Biochemist: The target is the ribosomal silencing factor RsfS from Gammaproteobacteria: MTKLLTAAELKDLALASIEELKAQDITVLDVRGKASFTDFMIVASGTSDRHLKAMSNQIHIDAKAAGNPPLSTEGEDTRNWILVDLGDVIVHLMRPEVREMYEIEKLWRIGGNMRTSNHSA

The starting binder is a nanobody: EVQLVESGGGLVQAGGSLGLSCSASGLGDGFDILGWYRQAPGKQREFVARINRGGGTKYADTVKGRFTISRDNAKNTVYLQMNSLKPEDTAVYYCSSWLPLMDEYWGQGTLVTVSS

This is the structural model for those sequences.
């Protein structure tokens, strides 16, 4: 249909959306050439479940207005981890405690009998 | 722990159809994205299609309108229905999974040959 934003433009749009709502601890990962499913990942923290929802909604509004409505939003019912799939950009909105717990679990998997996946075929 | 097993590859005549499936184990209850990639002899592996747990899909331009990706979350199985096949679709097709944040896993591949 209409030309979609480039992956970089979409990443900047999503970033601006969550920055407007004062997302915390934003990390932007450029995974072009490393990951197969997307070009950029954004990971950000929110101060409350309402904050996560508000950021997710803002991304929906802005991305739709730019002609790139999200492919899906998942995890809204958890109220502690929301994933917004924009295709070329995936945004993770997380409560800090979930974000910390996930990183601890990943370290436990590395230290136990799991390996960090940093391999692509 | 994540394991992906493809099936359904084979020989098919141009214009025909073929369905691939991929059984995934070890995904857990969290977020994931399942997908299909292919590699033709002498070429780089290329994206074909992917689907998130909520059903959102993305396709390569070269297969849009001919291929359909779907998944059965209860069975942890992803499917690729390939219609109107062309000789240039000949490749080894790989199932893949993506788990947050950077964990990516691959199957062994299944060969699809499209004869003219």
């Amino acid at each position: 249909m209409t030309k979609l934003l480039t992956a970089a433009e979409l990443k900047d749009l999503a970033l601006a959306s969550i920055e407007e709502l004062k997302a915390q601890d934003i990390t932007v990962l450029d995974v072009r050439g490393k990951a197969s499913f997307t070009d950029f990942m954004i990971v950000a923290s929110g101060t409350s479940d309402r904050h996560l929802k508000a950021m997710s909604n803002q991304i929906h509004i802005d991305a739709k207005a730019a002609g790139n409505p999200p492919l899906s939003t998942e995890g809204e019912d958890t109220r502690n981890w929301i994933l917004v799939d924009l295709g070329d950009v995936i945004v993770h909105l997380m409560r800090p405690e979930v974000r910390e717990m996930y990183e601890i679990e990943k370290l436990w998997r590395i230290g136990g009998n799991m390996r960090t996946s940093n391999h692509s075929a | 722990e994540v394991q992906l097993v493809e099936s359904g590859g084979g020989l098919v005549q141009a214009g025909g159809s073929l369905g691939l499936s991929c059984s995934a184990s070890g995904l857990g209850d969290g977020f994931d994205i399942l997908g299909w990639y292919r590699q033709a002899p002498g070429k780089q592996r290329e994206f074909v299609a992917r689907i998130n747990r909520g059903g959102g899909t993305k396709y390569a331009d070269t297969v849009k309108g001919r291929f359909t990706i779907s998944r059965d979350n209860a069975k942890n199985t992803v499917y690729l229905q390939m219609n109107s096949l062309k000789p240039e679709d000949t490749a080894v097709y790989y199932c893949s999974s993506w788990l947050p944040l950077m964990d990516e896993y691959w199957g062994q591949g299944t060969l699809v040959t499209v004869s003219s």

Where does it sit?

Structural biologist: It covers the target's loop around Ser36 and Phe37, strands bearing Glu74, Trp81 and Asp85, and helical Tyr102. Numbering is sequential along each chain, without an antibody scheme. Every structure and outcome here is a computed prediction, not a measurement.

Biochemist: What does the binder mutation aspartate 103 to asparagine do?

Structural biologist: Asp103, in CDR3, grazes the target's Arg109. Predicted affinity decreases, and no reliable pose emerges. Such a faint contact hardly explains the loss.

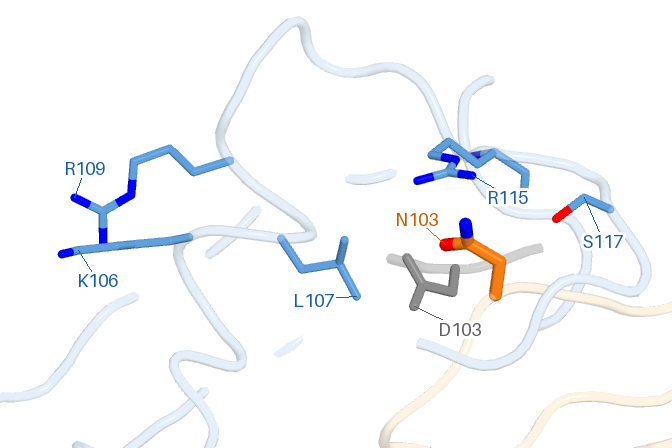
Aspartate 103 to asparagine near target Leu107 and Arg109, with the old side chain gray, the new one orange and target residues blue. Throughout, dashed lines are the polar contacts of just the one model drawn; the discussion ignores those that don't recur across predictions.

Biochemist: And aspartate 103 to glycine?

Structural biologist: Removing that same side chain is predicted to improve binding, making this the incumbent, our best design so far. Gly103 brushes the target's Leu107 and Trp108, and the pose shifts. Binder Trp98 gains target Ile90 and Trp108, while binder Phe31 trades Gly75 and Trp81 for Asp85. Glycine's small size or flexibility may let the loop settle closer.

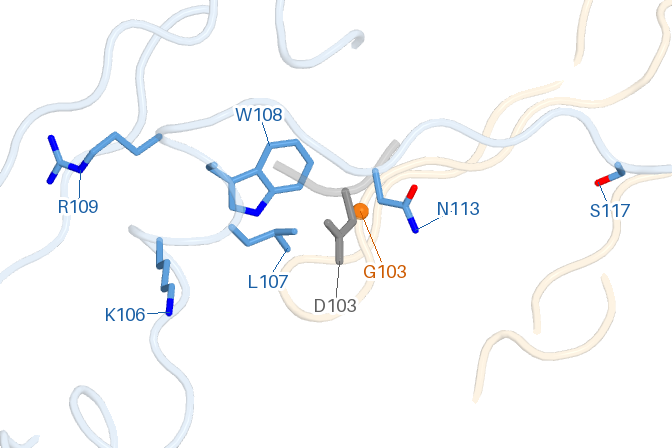
Aspartate 103 to glycine, with target Leu107, Trp108 and Arg109.

Biochemist: What about glycine 103 to glutamate?

Structural biologist: It replaces the residue skimming target Leu107 and Trp108, and predicted affinity decreases sharply. Glu103 finds no lasting partner, and binder Tyr37 loses target Ser36. A long, charged side chain probably unsettles the loop.

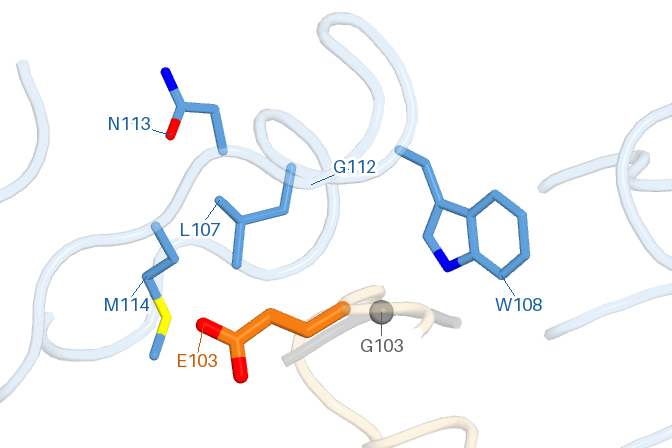
Glycine 103 to glutamate beside target Leu107 and Trp108.

Biochemist: In CDR1, how does leucine 34 to tyrosine fare?

Structural biologist: Leu34 only just reaches the target's Phe37. The mutation is predicted to impair binding. Tyr34 makes no consistent target contact, and neighbouring Ile33 loses Phe37, so the larger ring may disturb CDR1's positioning.

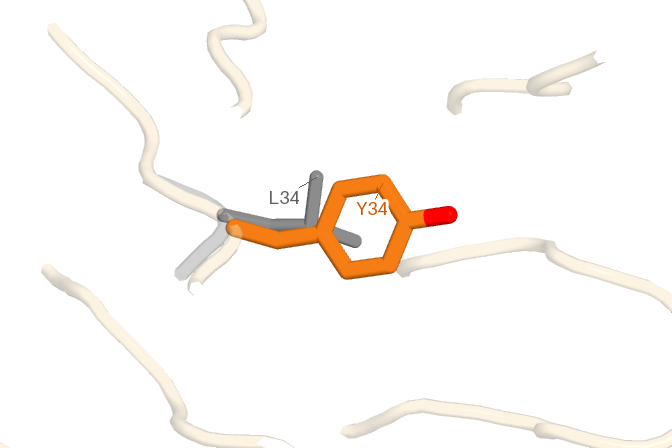
Leucine 34 to tyrosine, with no target residue near enough to draw.

Biochemist: Arginine 50 to methionine, in CDR2?

Structural biologist: Arg50 forms a salt bridge with target Asp85, hydrogen-bonds to the backbone of Phe37 and Gly87, and lies against Phe37. Predicted affinity decreases steeply, with no trustworthy pose. Methionine offers a greasy chain but presumably cannot replace the charge and hydrogen-bond donors.

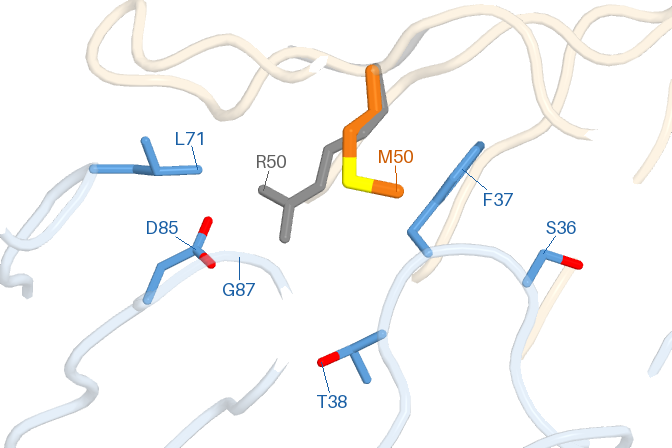
Arginine 50 to methionine, overlaid on the earlier pose, with target Phe37, Asp85 and Gly87.

Biochemist: What happens with leucine 99 to aspartate plus methionine 102 to leucine?

Structural biologist: Both are in CDR3, where Leu99 grazes target Trp108 and Met102 grazes Leu107. Together they are predicted to improve binding, and both enter the incumbent. The new residues keep those light contacts, with Leu102 also brushing Asn113. Binder Phe31 returns from Asp85 to Gly75 and Trp81, and binder Pro100 gains His92. The benefit may be indirect, and neither mutation can be credited alone.

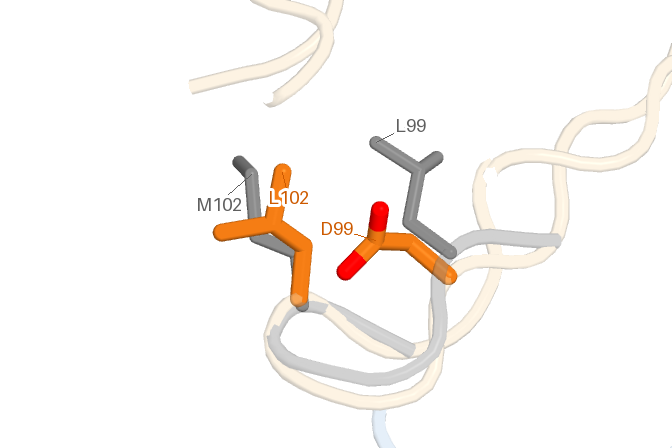
Leucine 99 to aspartate and methionine 102 to leucine, with no target residue within drawing range.

Biochemist: And leucine 101 to phenylalanine?

Structural biologist: Leu101 nestles against the target's Trp81 and Tyr102. The result is a large decrease in predicted affinity, without a dependable pose. Both side chains are hydrophobic, so the rigid ring's size or shape is the likely problem.

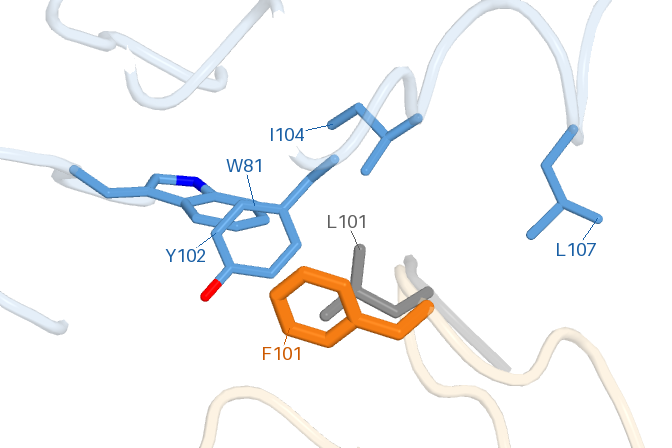
Leucine 101 to phenylalanine among target Trp81, Tyr102 and Ile104.

Biochemist: How about serine 96 to asparagine?

Structural biologist: Ser96, at the base of CDR3, rests against target Phe37. This round is predicted to impair binding severely. Asn96 holds no contact, and binder Ile33, Tyr37 and Phe47 all lose Phe37. The bigger amide seems to crowd the pocket that receives this ring.

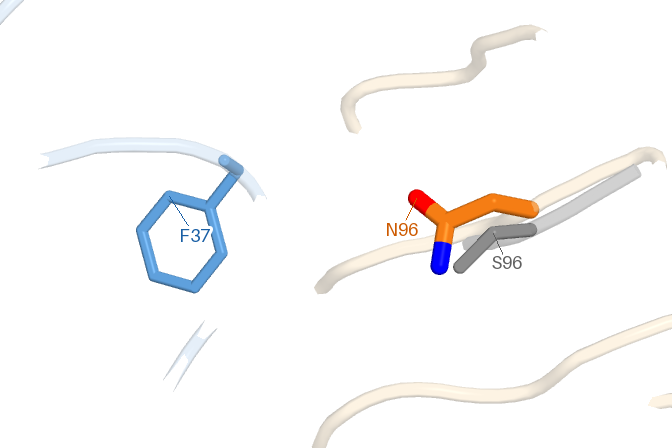
Serine 96 to asparagine beside target Phe37.

Biochemist: Phenylalanine 31 to glycine?

Structural biologist: Phe31, in CDR1, covers the target's Glu74, Gly75, Trp81 and Leu83. Predicted affinity decreases. Glycine keeps none of that packing, and binder Asp32 ends up near the like-charged Glu74. Lost surface burial and repulsion could both contribute.

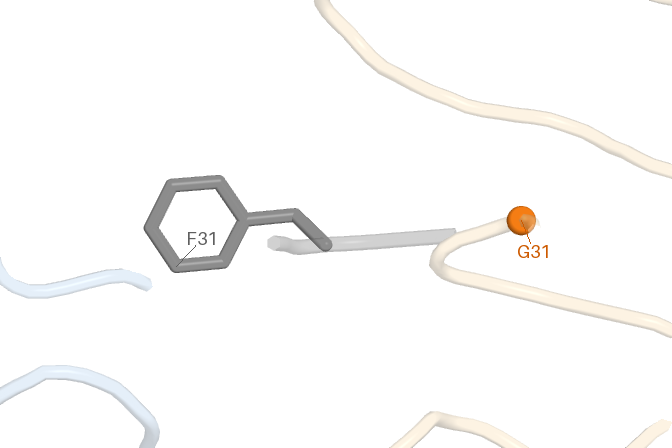
Phenylalanine 31 to glycine, with the old binder overlaid on the new pose and no target residue close enough to show.

Biochemist: What of proline 100 to glycine?

Structural biologist: Pro100 sits against target Trp81 and His92, and its backbone hydrogen-bonds to Trp108. The mutation is predicted to impair binding greatly. The pose moves, leaving Gly100 with a backbone hydrogen bond to His92, while binder Trp98 loses Trp108 and binder Ile33 and Phe47 lose Phe37. Proline probably supplies both packing and a stiffer loop.

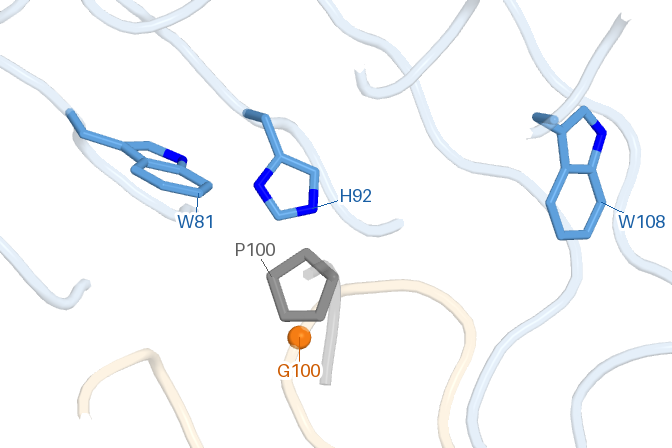
Proline 100 to glycine, with target Trp81, His92 and Trp108.

Biochemist: In CDR2, glycine 56 to asparagine?

Structural biologist: Gly56 has only a glancing contact with target Leu71. Predicted affinity decreases markedly, and the pose becomes uncertain. The contacts don't explain it, though the turn may need glycine's flexibility or lack room for a side chain.

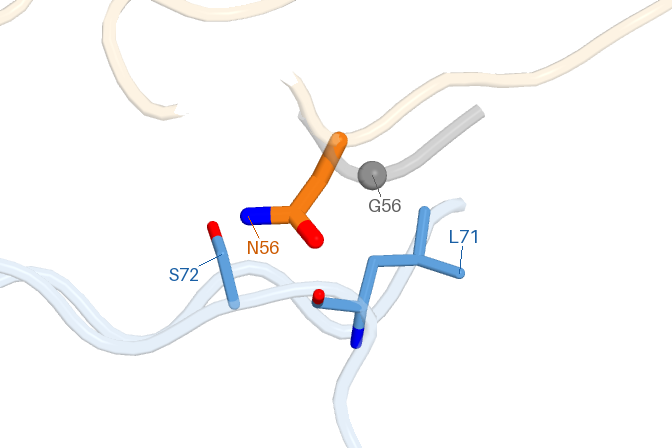
Glycine 56 to asparagine near target Leu71 and Ser72.

Biochemist: Suppose we take glycine 103 to aspartate, the original residue.

Structural biologist: Gly103 now skims target Leu107, Trp108 and Asn113. The reversion is predicted to impair binding heavily and yields no convincing pose. With asparagine and glutamate also faring poorly, the advantage seems to lie in having no side chain, beyond simply removing charge.

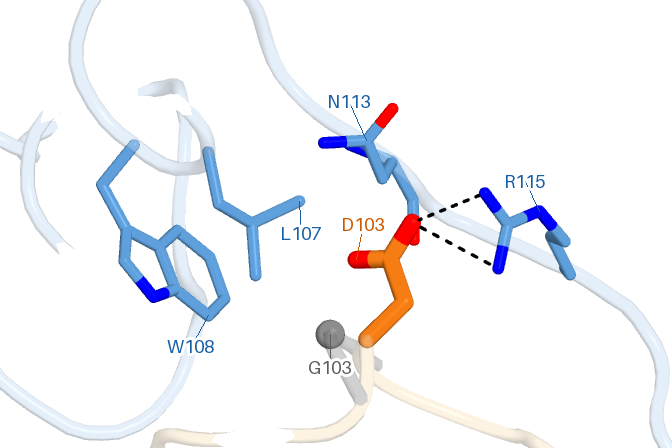
Glycine 103 to aspartate, with target Leu107, Trp108 and Asn113.

Biochemist: And arginine 50 to serine?

Structural biologist: Arg50 still links the target's Phe37, Asp85 and Gly87. With serine, predicted affinity decreases drastically and no pose is credible. Neither a small polar residue nor a long nonpolar one substitutes, suggesting that arginine's reach and charged tip matter together.

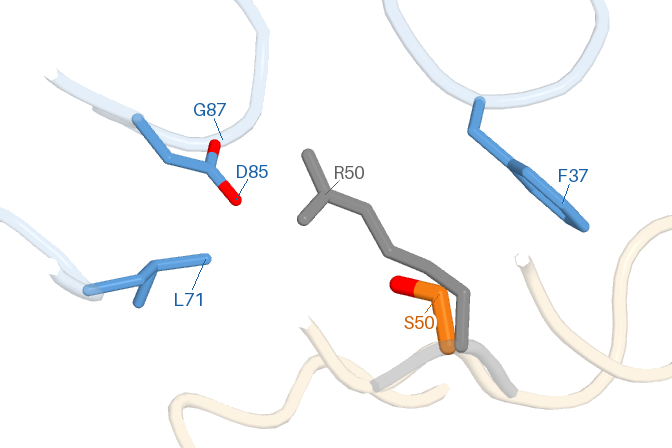
Arginine 50 to serine, superposed on the earlier pose, with target Phe37, Asp85 and Gly87.

Biochemist: What does glycine 54 to alanine do?

Structural biologist: Gly54, in CDR2, hydrogen-bonds through its backbone to target Glu74. Predicted affinity increases, and the incumbent takes on Ala54. Packing against Glu74 replaces the hydrogen bond, with no other contact changes. The methyl group plausibly fills a small gap.

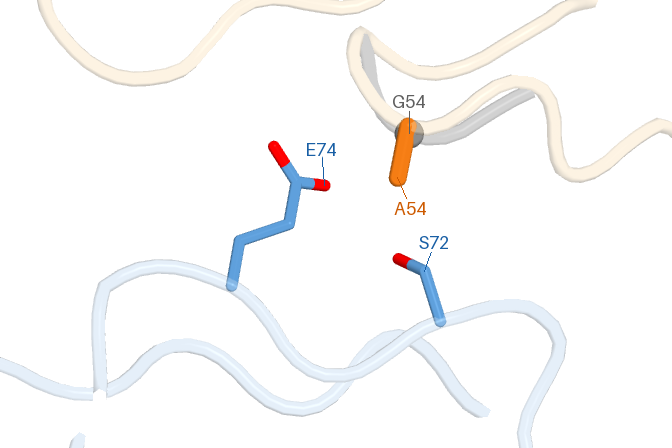
Glycine 54 to alanine beside target Ser72 and Glu74.

Biochemist: Glycine 30 to isoleucine, together with aspartate 32 to asparagine?

Structural biologist: Neither CDR1 residue has a persistent target contact. Predicted affinity is essentially unchanged, so the incumbent stays. Ile30 grazes target Glu74, Asn32 makes no lasting contact, and binder Tyr105 loses Arg115. Both positions appear peripheral, although opposing effects could cancel.

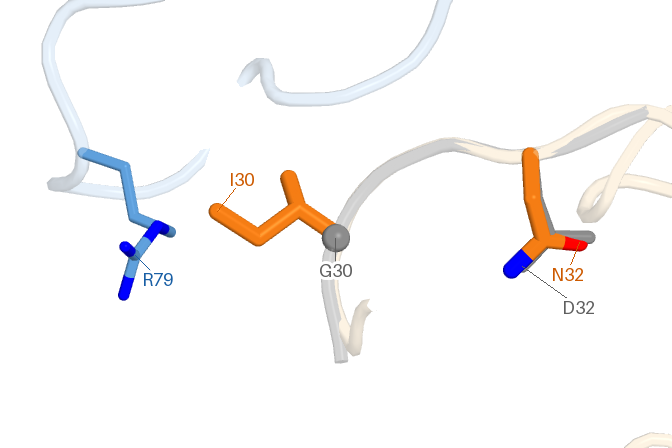
Glycine 30 to isoleucine and aspartate 32 to asparagine, with target Arg79.

Biochemist: And glycine 35 to tyrosine with glycine 103 to asparagine?

Structural biologist: Gly35, in CDR1, lightly touches target Phe37, and Gly103 brushes Leu107 and Trp108. The pair is predicted to impair binding badly, leaving no reliable pose. Tyrosine might obstruct Phe37, but asparagine at 103 is already suspect, so the blame cannot be apportioned.

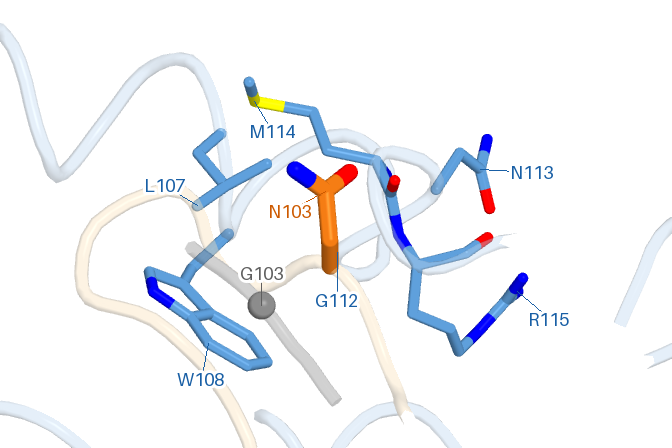
Glycine 103 to asparagine, overlaid on the earlier pose, with target Leu107 and Trp108.

Biochemist: Which design comes out best overall?

Structural biologist: The one carrying Ala54, Asp99, Leu102 and Gly103. Its predicted affinity is far higher than the starting design's, and its interface is modelled with confidence.

Its sequence is: EVQLVESGGGLVQAGGSLGLSCSASGLGDGFDILGWYRQAPGKQREFVARINRAGGTKYADTVKGRFTISRDNAKNTVYLQMNSLKPEDTAVYYCSSWDPLLGEYWGQGTLVTVSS

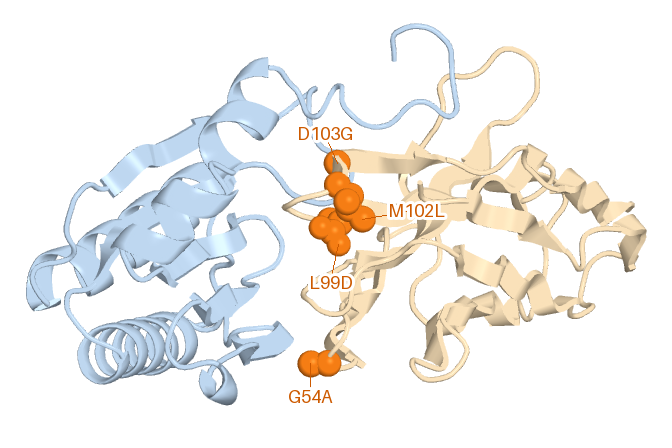
The final complex, with the target pale blue, the binder pale orange and side chains that differ from the start as orange spheres.

Biochemist: So what does this target want from a binder?

Structural biologist: The predictions favor a snug pocket for target Phe37, lined by binder Ile33, Tyr37, Phe47, Trp98 and a small Ser96, with Arg50 alongside reaching target Asp85. Around target Trp81, they favor the binder's aromatic Phe31, rigid Pro100 and aliphatic Leu101. Binder Asn52, Lys58 and Glu104 add polar contacts to target Ser72, Asp88 and Ser36 respectively, though no round tests them.

They also favor alanine at binder position 54, glycine at 56 and 103, and Asp99 with Leu102 as a pair. They argue against extra bulk at 34, 96 or 101, replacing Arg50, stripping the rings from 31 or 100, and acidic or amide side chains at 103.